Researcher: The target is a DUF5753 domain-containing protein.

Target sequence: MLELARNAHEPNWLEAPHSLPAVVECERTASSIFVWNPTLLPGPLQIAEYTRPILETPPTPEIEQQLMIRLGRQEVLTRRNPSPYTAILGEAALRQGIGGAGGMIAQLRHLLVMARKNHVTLRVLPSGIGWHPGLVGPFTVFDFEDLPSIVSVEHHRGSAYLYDEGYVAGYKAAAKIVLNLAMSEQESLALIAEVITELEATQ

Starting minibinder: MTVDKTMAGFNKVIYELSKTDEQPAAGMRVFLRQRLVHRDAKHAGKNPTPREFYEAVAALLDPDDRKVLELIYRVFLEHLAQ

Modelled complex:
């Protein structure tokens, strides 16, 4: 009782402002990465046509410099000896129309290209299947070879990097549930191709 | 002082440094390593002093990152009594 109340007084996470170097350092150092995002595509999978509209609203100072820096996150997937990268995407993330129909088509085609890489696992969790813990919001689990795991959670004012073993275990349990509910890789790529066809029909 | 309070204090300095022209990547590298020291202390039921914590983290870092850790420690000490 008293020990639990005392522990509630100290934050068990690191706050970082919208500090891109912090997330890039985690991505570079991790031995494996698991991303769940119900509504948006993760940074390492983004192309310029997708990322630019995000930087425009609200307007980002030095947008061209920030765009180049953000596109540099693709290196986590293309560098020498890349770490395993698993992305579970909500179906809604495929349908946001970010960058307009043309930009979204280009982005979805990029997902199909990246999914061919041996270290990239891309799966889609279909909408409308009822409750699961992924509905609370996006998160990333970073595993390291010789360091404790962390979980990052983005919010409007920055990111929280959770290191408490209980919190991390809870998110890892949620990640397993999300992964189990996701479509197979083959089914996921087929859905992405179907969304591309749908968007092409509207142009 | 508990290791939780030491870790939280170092984290507050890392956060403040990340808002400036300081090397936020180095701050994150310090954070990643100090979590090992923190975990090991918790598992052992120990509360290293802030100096002992600093020294254990320094042993896990490259020389350039140790300079950032030294800055974190100095700022932490300056605000410890406040």
């Amino acid at each position: 009782m008293l020990e639990l109340a005392r522990n509630a007084h100290e934050p068990n996470w690191l706050e970082a402002p919208h500090s891109l170097p912090a997330v890039v350092e985690c991505e570079r150092t991790a031995s494996s990465i698991f991303v769940w995002n119900p509504t948006l595509l993760p940074g390492p999978l983004q192309i310029a046509e997708y990322t630019r509209p995000i930087l425009e609203t609200p307007p980002t100072p030095e947008i061209e410099q920030q765009l180049m820096i953000r596109l540099g996150r693709q290196e986590v997937l293309t560098r020498r000896n890349p770490s395993p990268y698993t992305a579970i995407l909500g179906e809604a993330a495929l349908r946001q129309g970010i960058g307009g129909a043309g930009g979204m088509i280009a982005q979805l085609r990029h997902l199909l290209v990246m999914a061919r890489k041996n270290h990239v696992t891309l799966r889609v969790l279909p909408s409308g299947i009822g409750w699961h813990p992924g509905l609370v919001g996006p998160f990333t689990v970073f595993d390291f070879e010789d360091l404790p795991s962390i979980v990052s959670v983005e919010h409007h004012r920055g990111s929280a990097y959770l290191y408490d073993e209980g919190y991390v275990a809870g998110y890892k349990a949620a990640a397993k549930i999300v992964l189990n509910l996701a479509m197979s890789e083959q089914e996921s790529l087929a859905l992405i191709a179907e969304v591309i066809t749908e968007l092409e029909a509207t142009q | 002082m508990t290791v939780d309070k030491t870790m939280a204090g170092f984290n507050k300095v890392i956060y403040e440094l990340s808002k400036t022209d300081e090397q936020p990547a180095a701050g994150m590298r310090v954070f990643l390593r100090q979590r090992l020291v923190h975990r090991d202390a918790k598992h052992a039921g120990k509360n290293p002093t802030p100096r002992e914590f600093y020294e254990a983290v320094a042993a896990l870092l490259d020389p350039d990152d140790r300079k950032v850790l030294e800055l974190i420690y100095r700022v932490f000490l300056e605000h410890l009594a406040q």

Modeller: All structures and binding outcomes here are computed predictions, and none has been measured.

Researcher: The binder's Asp21 sits in a loop, with no lasting target contact. If I introduce Asp21 to Pro, does binding go down?

Modeller: Yes, predicted binding drops sharply. The new proline only grazes the target's Pro21, while binder Leu36, His38 and Arg39 lose contacts. Proline may constrain the loop and shift helix 2.

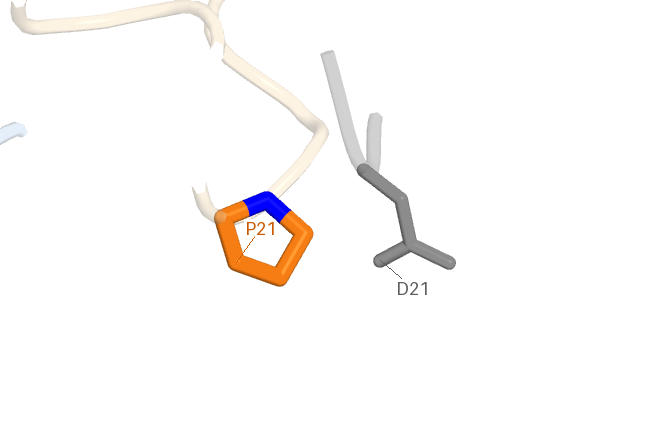
Asp21 to Pro, with the old side chain gray and the new one orange; target residues, otherwise blue, are too distant to appear. Only one of the repeated predictions is pictured each time, with dashes for its possible hydrogen bonds; the discussion ignores those that don't recur across predictions.

Researcher: In helix 1, Tyr15 rests on target Glu15, Ala16 and Pro17, and Ser18 on Pro17. In helix 2, Arg35 hydrogen-bonds to the target backbone at Pro148 and Ser149. Suppose Tyr15 to Asp, Ser18 to Ala and Arg35 to Leu were introduced. What would happen?

Modeller: Binding would probably weaken greatly, and the variant has no reliable pose. Losing the aromatic ring against Pro17 could matter, but no substitution is isolated.

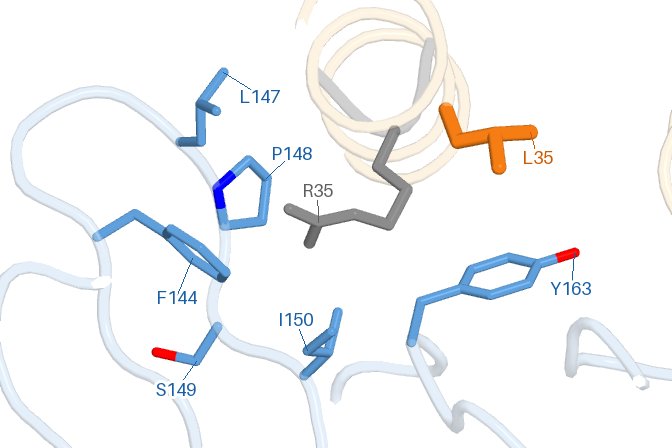
Arg35 to Leu, overlaid on the earlier pose, with target Pro148, Ser149, Ile150 and Tyr163.

Researcher: Phe31 in helix 2 nestles among target Leu14, Ile150, Tyr161 and Tyr163. Does Phe31 to Leu improve recognition?

Modeller: No, predicted recognition worsens greatly, and the binder cannot be placed with confidence. Leucine is hydrophobic too, but this patch probably needs the larger, flat ring.

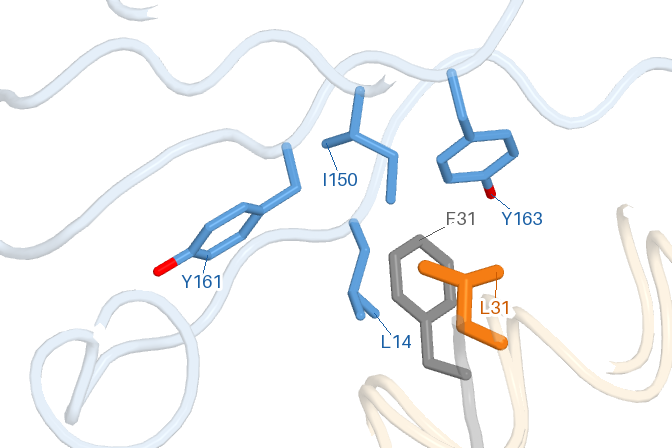
Phe31 to Leu among target Leu14, Ile150, Tyr161 and Tyr163.

Researcher: Leu36 in helix 2 lies against target Leu147 and Pro148. Claim: the Leu36 to Lys variant and the parent sequence bind about equally. True or false?

Modeller: False; the variant is predicted to bind better and becomes the parent sequence. Lysine keeps those contacts, presumably through its hydrocarbon stem. Its charge may suit nearby target Asp146, though no salt bridge is modelled.

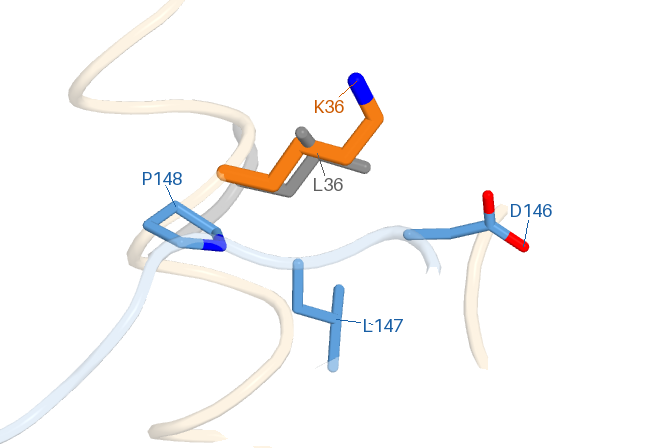
Leu36 to Lys beside target Asp146, Leu147 and Pro148.

Researcher: Lys5 in helix 1 brushes target Glu10. In helix 2, Pro24 meets target Pro21, and Met28 meets Ala22, Glu25 and Tyr161. What verdict would you give Lys5 to His, Pro24 to Leu and Met28 to Leu together?

Modeller: Unfavourable; predicted binding falls steeply, and no dependable pose emerges. Branched leucine may fit poorly where flexible methionine lies, although the other substitutions could share the blame.

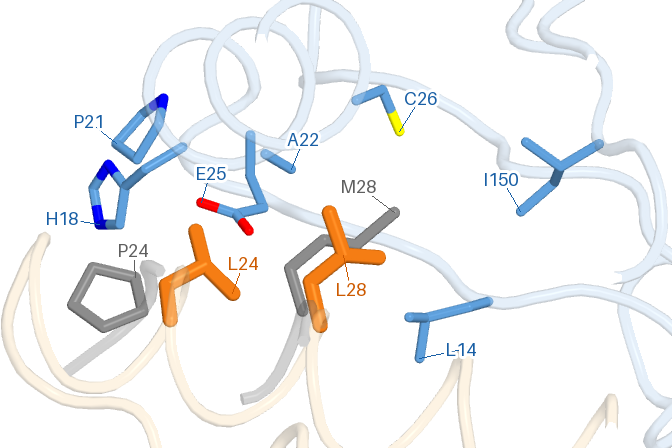
Met28 to Leu and Pro24 to Leu near target Pro21, Ala22, Glu25 and Cys26.

Researcher: Rank Lys5 to Glu, which reverses the charge beside target Glu10, against the parent sequence. Which binds more strongly?

Modeller: Neither; they look equivalent in the predictions, so the parent stays. Glu5 makes no persistent contact, suggesting that this position contributes little.

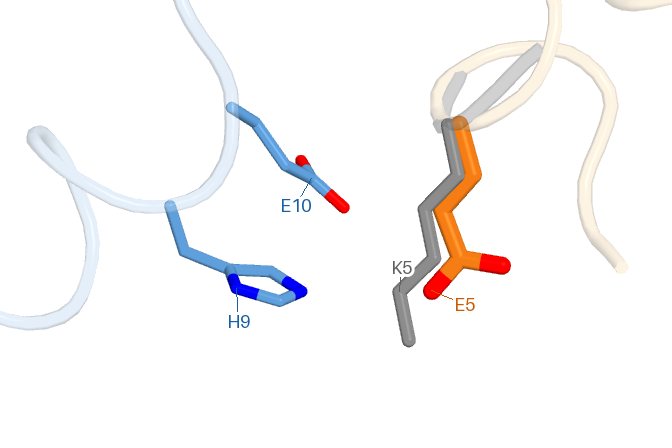
Lys5 to Glu near target His9 and Glu10.

Researcher: Arg29 in helix 2 forms a salt bridge with target Glu25, while Asp4 in helix 1 and Leu80 in helix 4 have no regular partners on the target. If I introduce Asp4 to Leu, Arg29 to Tyr and Leu80 to Glu, does binding go down?

Modeller: Yes, computed binding drops a long way. Leu4 reaches target Glu10 and Tyr29 still touches Glu25, but the salt bridge disappears, as do binder Arg35's hydrogen bonds to the target backbone. Those polar losses plausibly contribute.

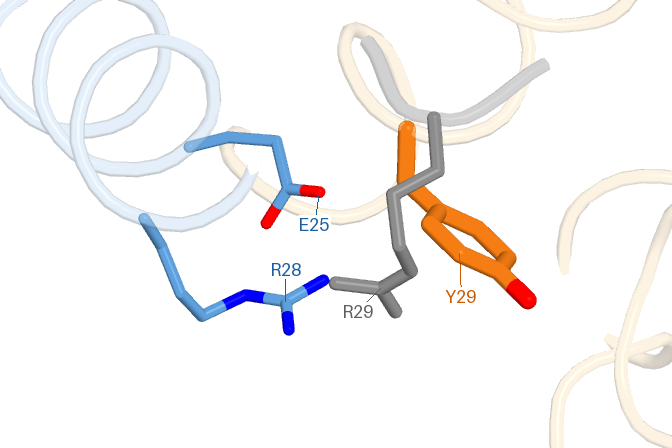
Arg29 to Tyr beside target Glu25 and Arg28.

Researcher: Besides making those hydrogen bonds, Arg35 leans on target Pro148, Ile150 and Tyr163. Binder Lys5 skims Glu10, and Val75 in helix 4 is off the interface. Suppose Lys5 to Glu, Arg35 to Ser and Val75 to Ile were introduced. What would happen?

Modeller: Binding would likely improve, and this becomes the parent sequence. Ser35 makes only glancing contact, but binder Met28 gains target Cys26, Leu32 gains Ile150, and His38 gains Tyr163. A smaller residue may let helix 2 settle closer. Glu5 is neutral alone, but the effects of Ser35 and Ile75 cannot be separated.

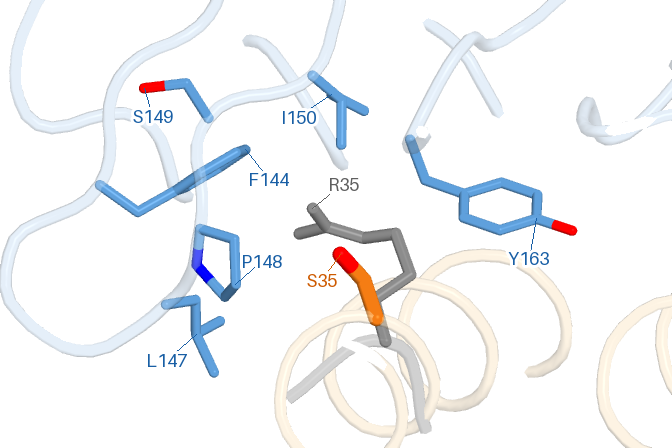
Arg35 to Ser with target Pro148, Ser149, Ile150 and Tyr163.

Researcher: Along helix 2, Arg29 pairs with target Glu25, Arg33 rests on Leu147, and Ser35 grazes Pro148, Ile150 and Tyr163. Do Arg29 to Gln, Arg33 to Tyr and Ser35 to Met improve recognition?

Modeller: No, modelled recognition is far worse. Gln29 hydrogen-bonds to target Glu25 and Thr29, Tyr33 keeps Leu147, and Met35 presses on serine's former neighbours. The lost salt bridge or the renewed bulk at 35 could be responsible.

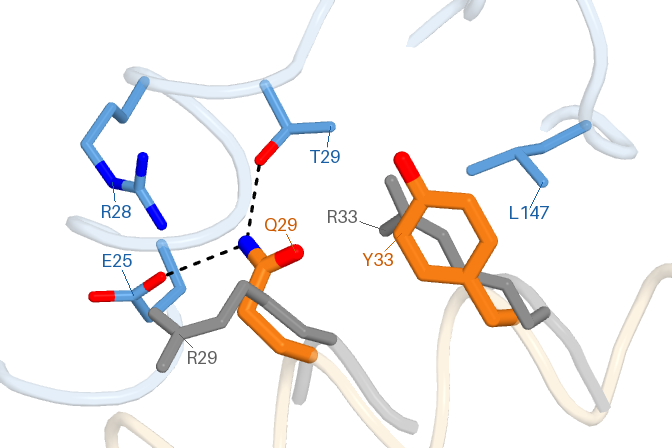
Arg29 to Gln and Arg33 to Tyr with target Glu25, Arg28, Thr29 and Leu147.

Researcher: Leu32 in helix 2 sits against target Phe144 and Ile150. Claim: Leu32 to Tyr leaves binding about equal. True or false?

Modeller: False; the variant is expected to bind far worse. Tyrosine touches more of the target and hydrogen-bonds to its backbone at Glu25 and Cys26, but binder Arg39 loses its salt bridge with target Glu165. The larger, more polar side chain may disturb how the helix sits.

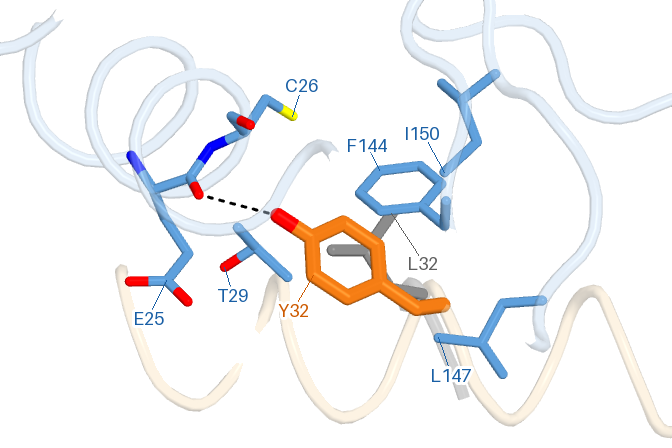
Leu32 to Tyr among target Glu25, Cys26, Phe144 and Ile150.

Researcher: Binder Arg33 lies on target Leu147. What verdict would you give Arg33 to Lys?

Modeller: Neutral; predicted binding is flat, and the parent keeps arginine. Lysine only just reaches Leu147, and binder Leu32 loses target Ile150, so some looseness here seems tolerable.

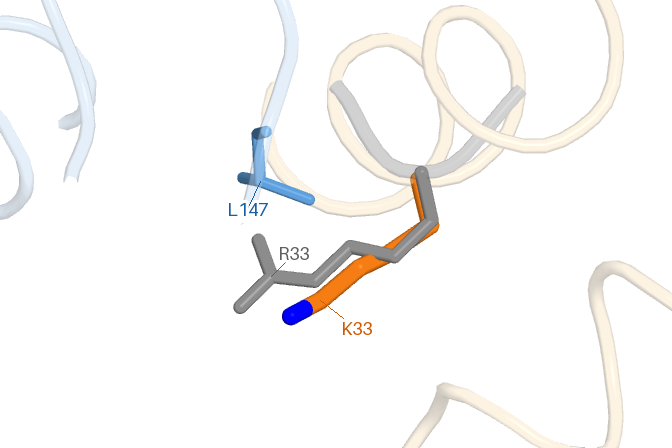
Arg33 to Lys beside target Leu147.

Researcher: Asn11 in helix 1 touches target Leu14. Rank Asn11 to Gln against the parent sequence.

Modeller: The parent is predicted to bind more strongly. Gln11 keeps Leu14 and adds packing and a hydrogen bond with target Tyr163, while binder Arg39 loses its salt bridge. The extra length may nudge the binder out of position.

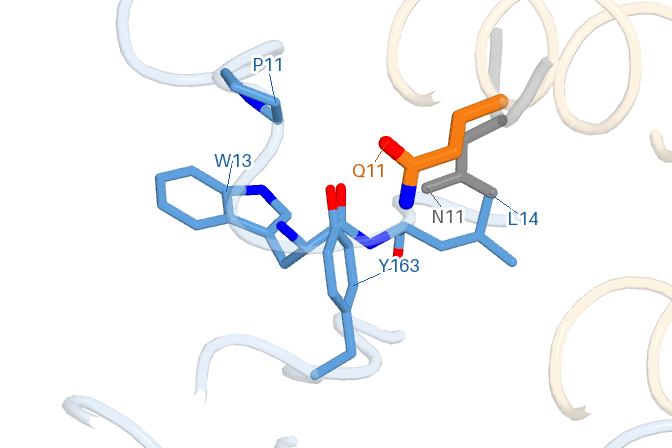
Asn11 to Gln near target Pro11, Trp13, Leu14 and Tyr163.

Researcher: Binder Asn11 meets target Leu14, Pro24 meets Pro21, and Ser35 skims the patch around Ile150. If I introduce Asn11 to Ala, Pro24 to Gln and Ser35 to Ala, does binding go down?

Modeller: No, predicted binding holds steady, and the parent is unchanged. The alanines preserve the old contacts, and Gln24 adds a hydrogen bond to target Ser19. Small residues appear acceptable at 11 and 35. Arg39's salt bridge goes here too, so its loss alone may not explain the earlier declines.

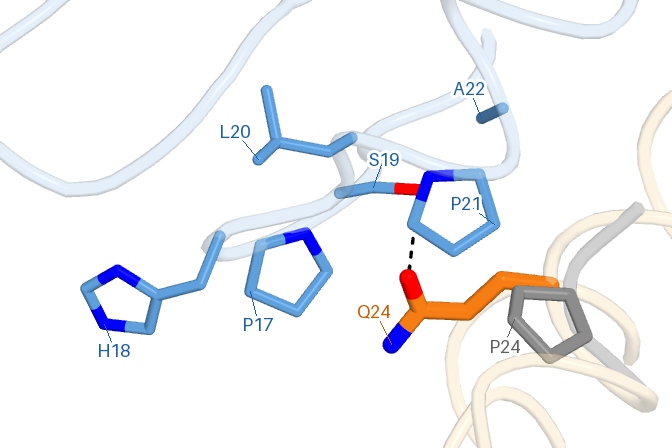
Pro24 to Gln near target Ser19 and Pro21.

Researcher: Ile14 in helix 1 contacts the target's Leu14. In helix 2, Arg33 contacts target Leu147, and His43 touches and hydrogen-bonds to Glu165. Suppose Ile14 to Leu, Arg33 to Asn and His43 to Gln were introduced. What would happen?

Modeller: Binding would probably weaken severely. Yet the new leucine retains its partner, Asn33 still brushes Leu147, and Gln43 keeps the hydrogen bond. These modest contact changes don't explain so large a loss.

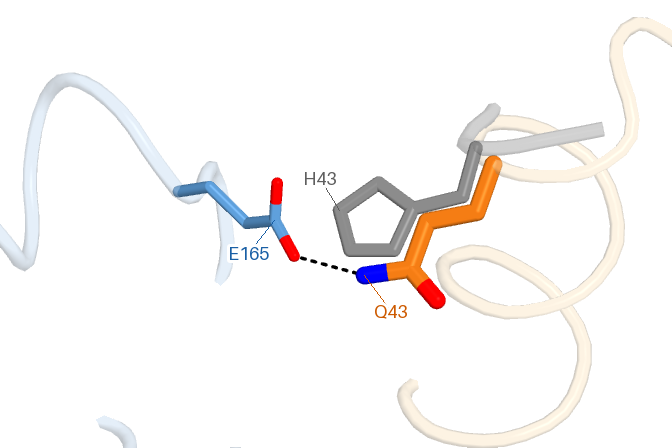
His43 to Gln beside target Glu165.

Researcher: Binder Ala8 touches target Glu10, Ser18 touches Pro17, and Arg29 pairs with Glu25 while lying near the target's positive Arg28. Do Ala8 to Leu, Ser18 to Ala and Arg29 to Glu improve recognition?

Modeller: No, predicted recognition is much poorer. Leu8 and Ala18 keep their partners. Glu29 forms a salt bridge with Arg28 and a hydrogen bond with target Thr29, but faces negative Glu25. That repulsion may outweigh the gains, though the substitution is not isolated.

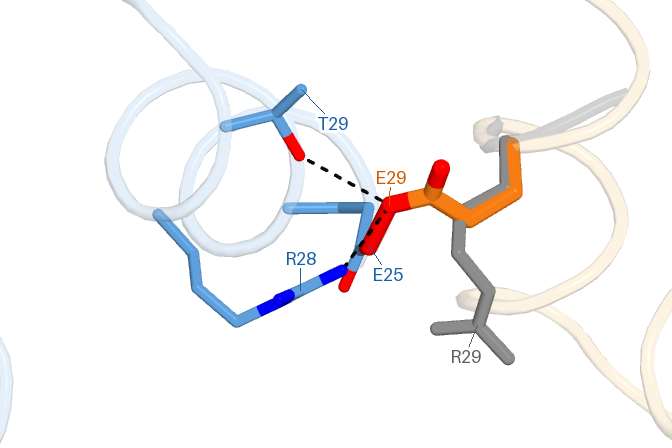
Arg29 to Glu with target Glu25, Arg28 and Thr29.

Researcher: Which design is best overall?

Modeller: The one carrying Lys5 to Glu, Arg35 to Ser, Leu36 to Lys and Val75 to Ile. It has a confidently modelled interface and is predicted to bind far better than the start.

Final sequence: MTVDETMAGFNKVIYELSKTDEQPAAGMRVFLRQSKVHRDAKHAGKNPTPREFYEAVAALLDPDDRKVLELIYRIFLEHLAQ

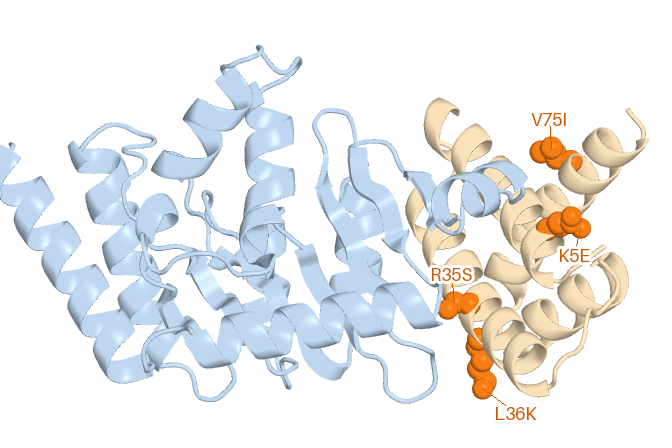
The final complex, with the target pale blue, the binder pale orange and the substituted side chains as orange spheres.

Researcher: What does this target want from a binder?

Modeller: The predictions favour a hydrophobic face on helix 2, with aromatic Phe31 against target Leu14, Ile150, Tyr161 and Tyr163, and medium-sized Leu32 against Phe144 and Ile150. They prefer lysine to leucine at binder position 36, and asparagine to glutamine at 11.

Combined substitutions suggest, less firmly, a small residue at 35, flexible Met28, positive Arg29 facing target Glu25, and Tyr15 over target Pro17. Binder Ile14, Arg33 and His43 also seem worth preserving as a group.

The predictions argue against proline at binder position 21, leucine at 31 and tyrosine at 32. Added hydrogen bonds are no guarantee of better predicted binding, so fit appears to matter more here than extra contacts.